A minibinder against dynein light chain Tctex-type 1

The target was dynein light chain Tctex-type 1 from Peronosporaceae.

Target sequence: MSCDRPSKRQRINMETVAYKFHQIQDEVKKISLKIPEEVLAGQTYHASDVHQWTTDISTQCLKALKGVANGSAGFKYIVNCTILQKRNAGYHTNSSCFWDAERDGSVSIRWENATMTSVLTVYCVSLQ

Starting binder sequence: MEVYKKDGIWYITAPVKESEVGSKKLMRSLLALAIYLLENDDDDDDDDDANVIINFPIEPDDDQ

Predicted structure:
Amino acid sequence: MSCDRPSKRQRINMETVAYKFHQIQDEVKKISLKIPEEVLAGQTYHASDVHQWTTDISTQCLKALKGVANGSAGFKYIVNCTILQKRNAGYHTNSSCFWDAERDGSVSIRWENATMTSVLTVYCVSLQ
Amino acid sequence: MEVYKKDGIWYITAPVKESEVGSKKLMRSLLALAIYLLENDDDDDDDDDANVIINFPIEPDDDQ
């Protein structure tokens, strides 16, 4: 049950500024969309490069996200990037389920080319 | 698994086997940990917001 972010008891909590993911969602998505392309364009899957690529994507994404809402939205970000080789479908389970987790504060960006798929997921947490 | 903070960013590194890539149960657990770290990070002297990177390095499934 993903109700840590709930629109519950509104009366008392209305005085506390409660930032919601929907207020920043489009900006986060726009920023995150470009990062995997910038790191991976032109590359072919190499298992020995995956750790460096995921690290580069994750850190560049966080640096770009610092400017969301000019830093005034009060969000913290949790980022994961996974790169999978494209091969027989029976080996790779589904990235699609991983992409459906956006309703309560996450954006999943899928980038792919002929040899690999990258999934960058940004979880946005509003802490006061 | 390793958890450490470097340059204002928490890193959670949880090695996985290739067959475990994409596990939702593992990711949910690590998100709970990441949120705990963010809520309990009392290092406020850095102007940057604390953020978290979760890594899943794939362990070689060697061994015969």

All structures and effects on binding described here were computed, and none was measured in a laboratory.

The first step, Y11F/A50R, was predicted to make no real difference to binding. The binder's strand residue Tyr11 had grazed the target's Thr59, and phenylalanine grazed Thr55 instead. In a binder loop, Arg50 was as loosely associated with the target's Lys76 as alanine had been. Neither side chain appeared to bear much load, and the starting design remained the parent.

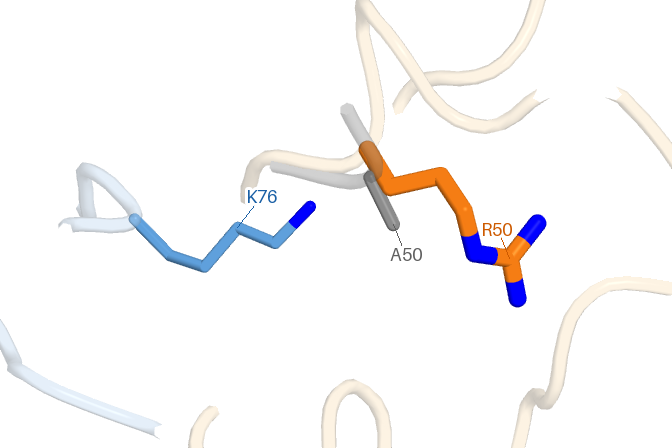
A50R beside the target's Lys76, with the old side chain in gray, the new one in orange and the target in blue. Throughout, dashed lines are the polar contacts of just the one model drawn; the discussion ignores those that don't recur across predictions.

Under M27Y/E39Q, the predicted affinity moved downward. Met27, on the binder's helix, had rested against the target's Asn80 and Tyr123, whereas tyrosine left both for Trp99. Gln39 kept the contact that glutamate had made with the target's Leu127. The likelier cost therefore lay at position 27, where a rigid ring may have been unable to follow the path of the flexible methionine. The pair was discarded.

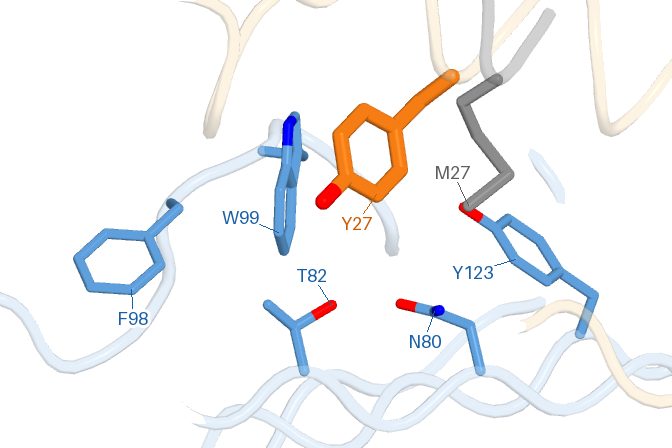
M27Y with the target's Asn80, Trp99 and Tyr123.

The L38T/V52S/I53H variant, modelled with the target, seemed a far weaker binder, and no reliable complex emerged. In the parent, the binder's Leu38 lay against the target's Lys76 and Ile78. Val52 also touched Ile78 and paired its backbone with Tyr77 and Val79, while Ile53 met Ser58, Thr59 and Leu62 on the target's helix. Making all three more polar probably stripped away too much hydrophobic surface, although the blame could not be apportioned.

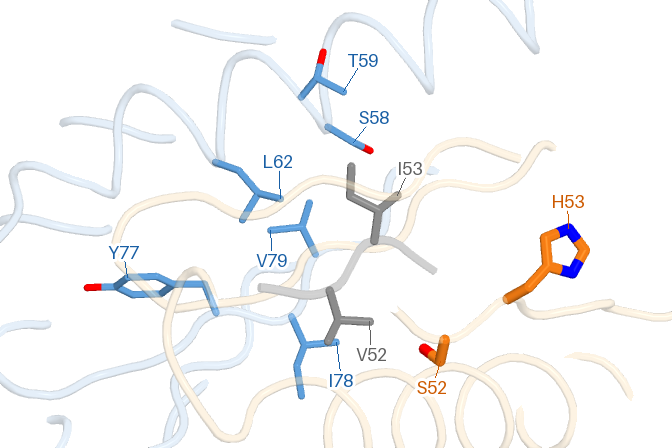
I53H and V52S laid onto the parent's pose, near the target's Ser58, Leu62, Tyr77 and Ile78.

For variant M27R/L31A/E39K, computed affinity decreased relative to the parent. On the binder's helix, Arg27 gave up the target's Asn80 and only brushed Tyr123, and Ala31 was too short to replace leucine against Ile78 and Tyr123. Lys39 still reached the target's Leu127. New contacts from the binder's Ile35, Asp47 and Ile58, to Val125, Lys76 and Leu84 respectively, apparently did not make up for the thinner hydrophobic face.

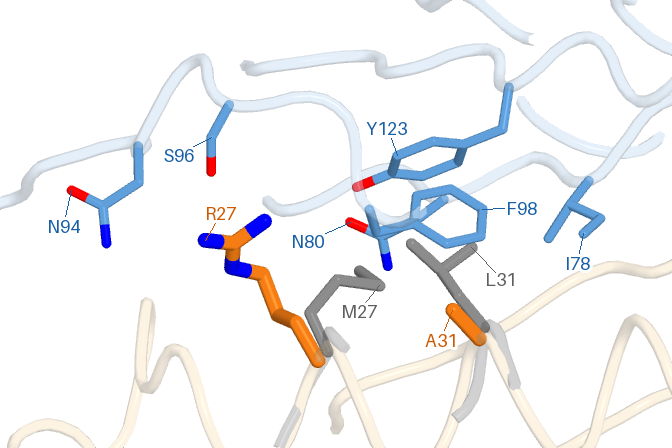
M27R and L31A with the target's Ile78, Asn80 and Tyr123.

Predicted affinity following I35L/N51G turned out essentially unchanged. On the binder's helix, Leu35 settled against the target's Ile78 and Val125, which isoleucine had only skimmed. On its strand, Gly51 lost asparagine's hydrogen bond to the target's Tyr77 backbone and most of its contact with Leu62 and Tyr77. The binder's Asn55 gained a hydrogen bond to the target's Thr55. Gains and losses may have cancelled, and the parent was kept.

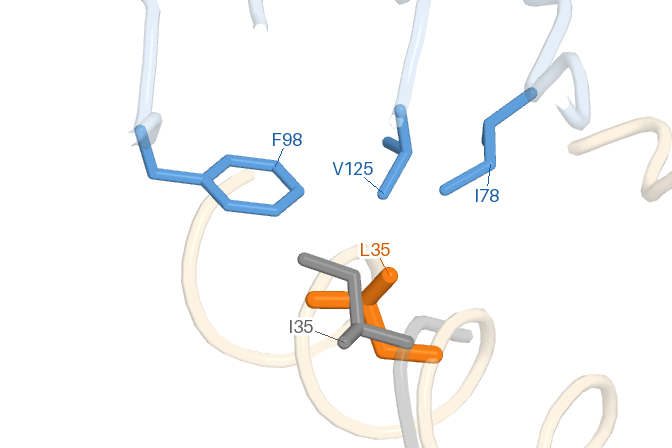
I35L with the target's Ile78, Phe98 and Val125.

As the prediction had it, L38F/N51F/I53D was a heavy loss for binding. The variant could not be placed on the target with any certainty, so its contacts were unknown. Phenylalanine added bulk at binder position 38 and removed a hydrogen-bonding side chain at 51. Aspartate put a charge where the binder's Ile53 had lain against the target's Leu62, a plausibly costly exchange because a carboxylate is hard to remove from water.

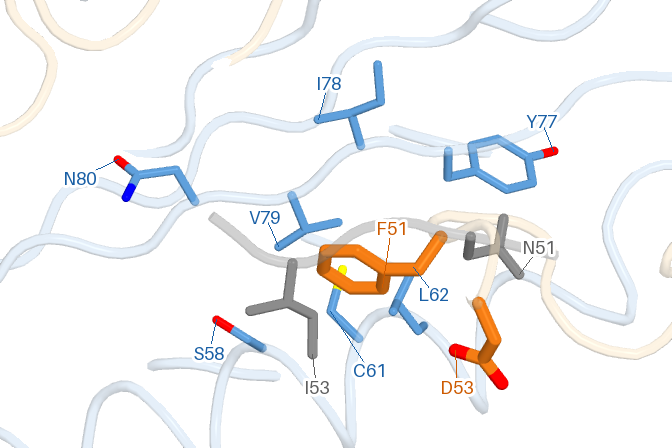
I53D and N51F laid onto the parent's pose, near the target's Ser58, Leu62, Tyr77 and Val79.

Under L38F/D49S, the modelled affinity hardly moved. The binder's Phe38 preserved the contacts with the target's Lys76 and Ile78 and extended to Val125. In the binder's loop, Ser49 lay against Lys76 and hydrogen-bonded to it, where aspartate had been only marginally in contact, and the binder's Tyr11 drew closer to Thr59. The extra contacts earned no place in the parent, but they suggested that L38F alone had not caused the preceding failure.

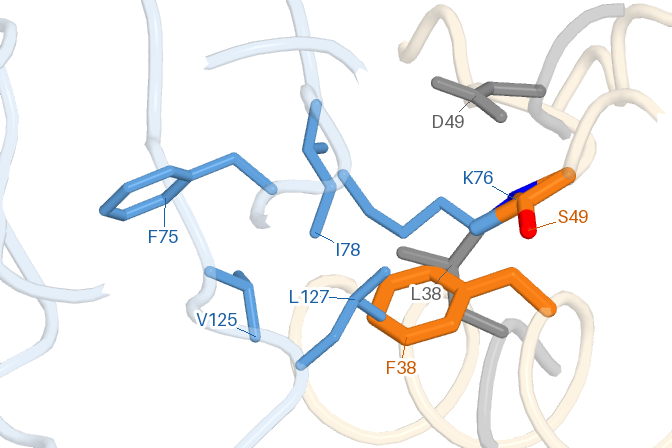
L38F and D49S with the target's Lys76, Ile78, Val125 and Leu127.

The Y11S/D49Y/F56N variant seemed no different as a binder when modelled in the complex. The binder's Ser11 withdrew from the target, and its Tyr49 leaned on the target's Lys76. Asn56, on the binder's pairing strand, replaced phenylalanine's packing against the target's Asn80 with a hydrogen bond, a reasonable alternative opposite an amide. The binder's Ile53 lost touch with Thr59. None of these mutations was retained.

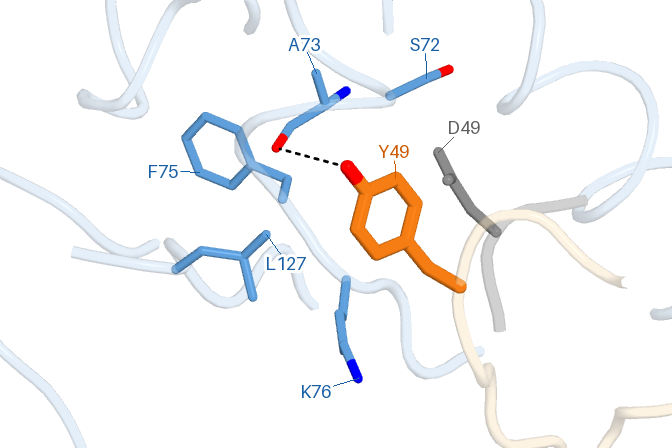
D49Y with the target's Phe75, Lys76 and Leu127.

Variant I9F/I53T had a lower computed affinity than the parent. The binder's strand residue Ile9 had touched the target's Leu62, and phenylalanine spread over Thr59, Leu62, Lys63 and Lys66. Thr53, however, kept only Ser58 among its former partners. The binder shifted, its Tyr11 hydrogen-bonding to the target's Thr59 and its Ile58 reaching Leu84. Broader contact at position 9 apparently did not replace isoleucine at 53, though the ring may itself have displaced the binder.

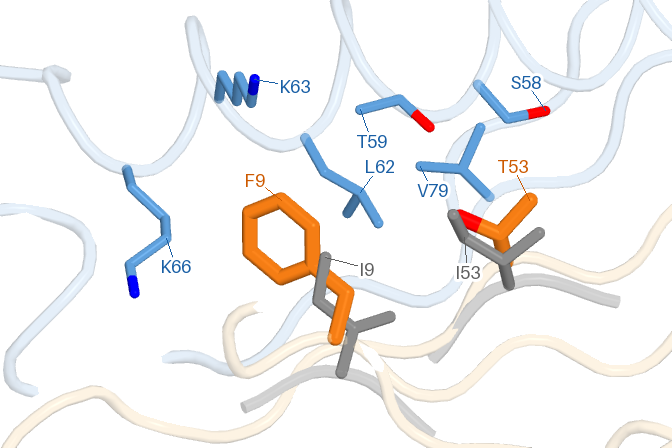
I53T and I9F with the target's Ser58, Thr59, Leu62, Lys63 and Lys66.

Affinity following A50I/I54L was predicted to be lower. The binder's Ile50 stayed at the margin of the target's Lys76. Leu54 reproduced isoleucine's contact with the target's Ile78 and its backbone hydrogen bonds to Val79 and Asn80, but the binder's Met27 came away from Asn80. The contacts explained little, although the change in branching at 54 may have disturbed the fit between the binder's strand and helix.

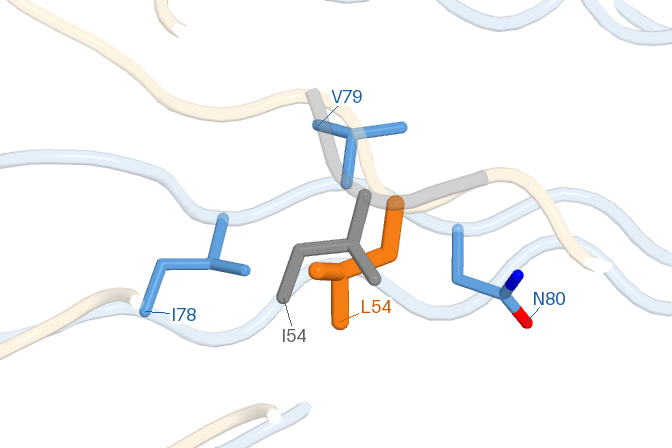
I54L with the target's Ile78, Val79 and Asn80.

By the modelled account, W10Y/D44P/D48G was a gain for binding. Binder positions 10, in a strand, and 44, in the acidic loop, made no lasting contact with the target before or after. Asp48 had grazed the target's Lys66, whereas Gly48 formed a hydrogen bond through its backbone to Lys76. Glycine's conformational freedom may have let the loop approach the target's strand, but the separate contributions were unresolved. This variant became the parent.

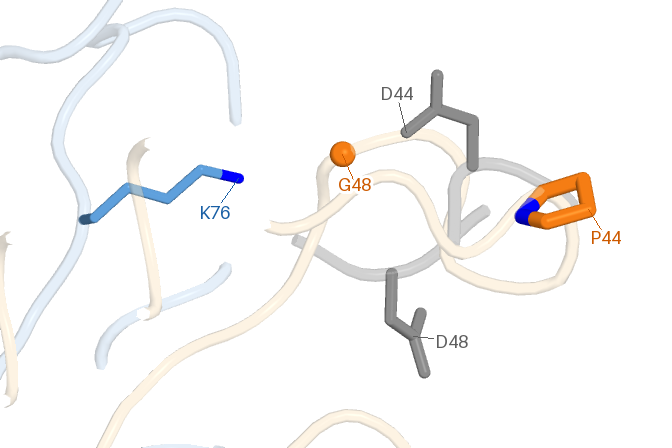
D48G and D44P near the target's Lys76, with the previous binder laid onto the new pose.

Under Y11F/D63N, predicted affinity stayed about level with that of the new parent. The binder's Phe11 lost the faint contact that tyrosine had with the target's Thr59, and position 63, in the binder's tail, remained clear of the target. As with the earlier phenylalanine and serine variants, position 11 seemed to contribute little. The parent stood.

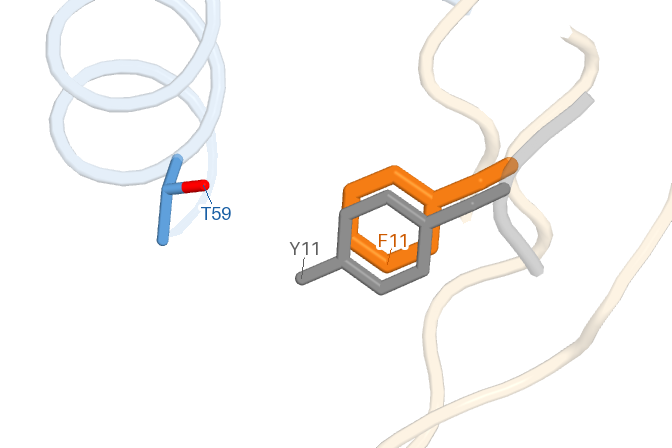
Y11F beside the target's Thr59.

The I54M/F56Y variant, modelled against the target, was seemingly a weaker binder. Met54 kept the strand's backbone bonds and reached beyond the target's Ile78 to Asn80 and Tyr123, while Tyr56 lay on Asn80 as phenylalanine had. The binder's Met27 again lost Asn80, as it had in the I54L variant. The recurrence suggested that reshaping residue 54 unsettled a neighbour, so that more contact at one position need not mean a better interface.

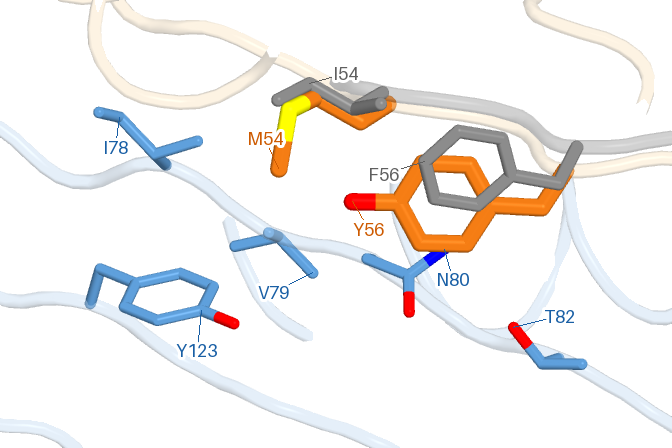
I54M and F56Y with the target's Ile78, Asn80 and Tyr123.

For variant N40L/A50L, computed affinity fell below the parent's. Position 40 on the binder's helix had no stable target contact in either form, and Leu50 merely brushed the target's Lys76. Next door, however, the binder's Asp49 lost the salt bridge it made with Lys76 in this parent. Both variants with a branched hydrophobic residue at 50 had now fared worse while the arginine variant had not, hinting that such residues suited this loop poorly.

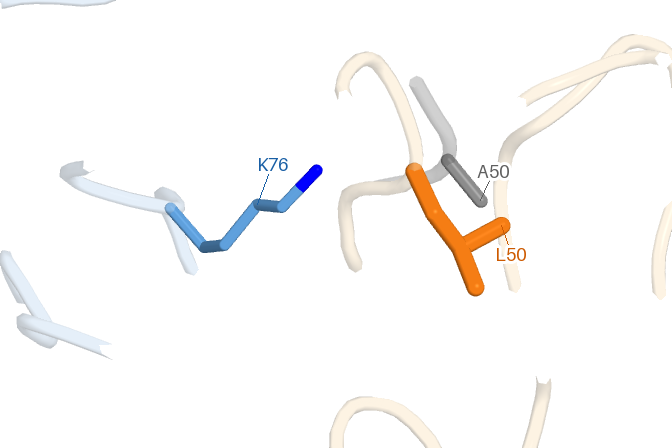
A50L beside the target's Lys76.

Predicted affinity following E18Y/V52Y turned out far lower. The binder's loop residue 18 stayed off the target, and Tyr52 retained both the backbone pairing with the target's Tyr77 and Val79 and the contact with Ile78. The damage showed in the binder's helix, where Leu38 lost the target's Ile78 and Leu127, and Glu39 lost Leu127. A large ring in valine's place had probably wedged the helix away from the target.

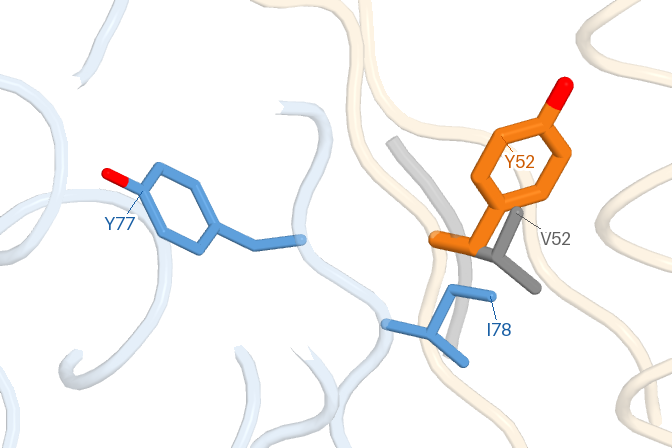
V52Y with the target's Tyr77 and Ile78, in the E18Y/V52Y variant.

In the prediction, G48Y/V52Y amounted to a severe loss for binding, with no dependable placement of the binder. Tyrosine replaced the flexible binder glycine whose backbone had bonded to the target's Lys76, and again occupied the valine site over Ile78. The mutation shared by these two large declines strengthened the inference that position 52 had little spare room.

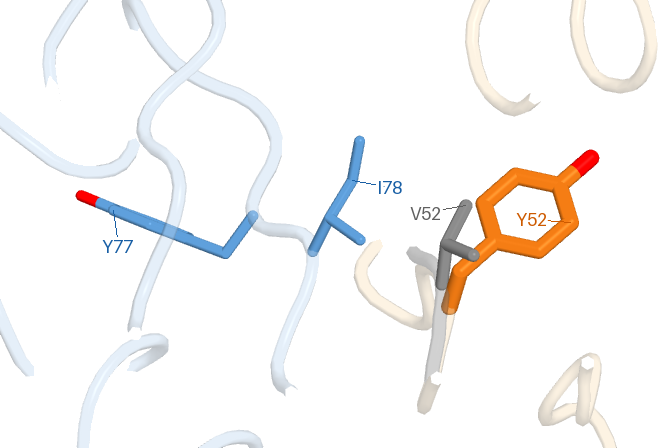
V52Y with the target's Tyr77 and Ile78, for the G48Y/V52Y step.

Under L31A/N40D/I54F, the expected affinity moved sharply downward, and the model found no convincing complex. The binder's Asn40 had been outside the interface, but its Leu31 and Ile54 had both covered the target's Ile78, one from the helix and the other from the strand. Shrinking the first and enlarging the second probably spoiled that shared surface. Each position had also been altered in earlier variants that fared worse.

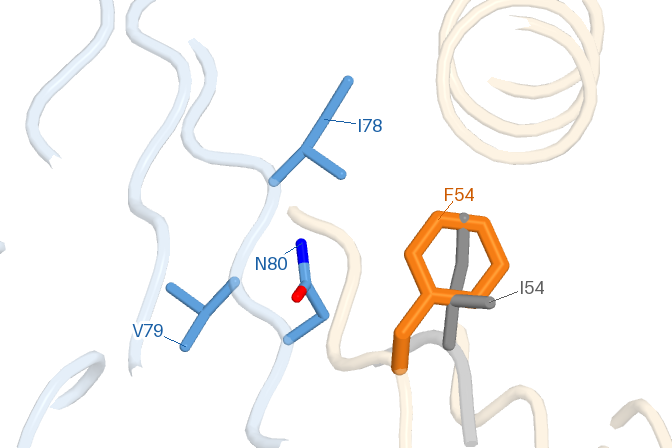
I54F with the target's Ile78, Val79 and Asn80.

The E18D/I53L variant appeared, in its modelled complex, to bind about as well as the parent. The binder's Asp18 did not engage the target. Leu53 kept the target's Ser58 and exchanged Thr59 and Leu62 for Val79, while the binder's Asn55 gained a hydrogen bond to Thr54 and its Leu38 slipped off Leu127. Set against the histidine, aspartate and threonine variants, this suggested that position 53 needed aliphatic character more than an exact shape. The parent was unchanged.

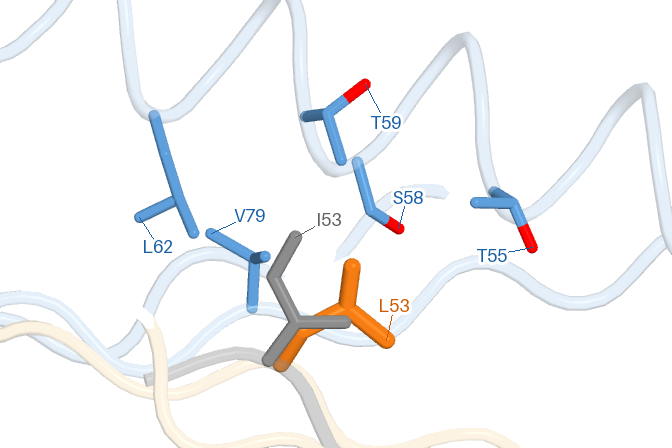
I53L with the target's Ser58, Thr59, Leu62 and Val79.

For variant D47G/P57L, computed affinity increased relative to the parent. Binder loop position 47 remained out of contact. On the pairing strand, Pro57 had not engaged the target, but leucine rested against the target's His51. The binder's Asn55 gained hydrogen bonds to His51 and Thr54, and its Glu18 came to lie on Leu84. Replacing proline may have relaxed the end of the strand while supplying a side chain that could cover the histidine ring, though a contribution from D47G could not be excluded. Both mutations were kept.

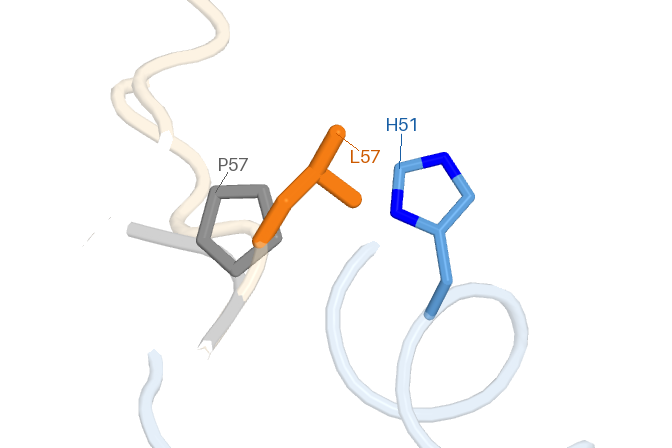
P57L beside the target's His51.

That variant was the best design overall. It carried W10Y/D44P/D47G/D48G/P57L, had a confidently modelled interface and was predicted to bind better than the starting design.

Final binder sequence: MEVYKKDGIYYITAPVKESEVGSKKLMRSLLALAIYLLENDDDPDDGGDANVIINFLIEPDDDQ

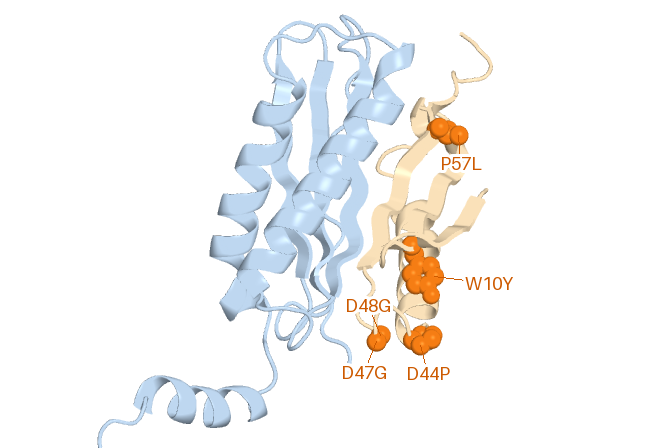
The final complex, with the target in pale blue, the binder in pale orange and the side chains that differ from the start as orange spheres.

Taken together, the predictions favored a binder that paired a strand with the target's Tyr77 to Asn80 and covered the surface on both sides of that pairing. On one side, the binder's Val52 and Ile54 shared the target's Ile78 with the helix residues Leu31, Ala34 and Leu38, while Met27 and Leu31 covered Tyr123. This region preferred closely fitted hydrophobic side chains: valine at 52, isoleucine at 54, methionine at 27 and leucine at 31, with room for phenylalanine at 38. On the other side, the target's helix favored isoleucine or leucine at binder position 53, with Ile9 alongside on the target's Leu62.

At the ends of the strand, the favored design had a glycine-containing loop that offered the target's Lys76 a backbone hydrogen bond from Gly48 and a salt bridge from Asp49. Asn55 hydrogen-bonded to the target's His51, Thr54 and Thr55, Leu57 covered His51, and Ile58 and Glu18 met Leu84, the glutamate also pairing with Arg87. Binder positions 11, 49, 51 and 56 tolerated some variation. Since mutations always came in groups, these preferences remained inferences, but the predictions argued against polar or charged residues at 53, a bulky ring at 52, reshaping 54, truncating 31, tyrosine or arginine at 27, and branched hydrophobic residues at 50.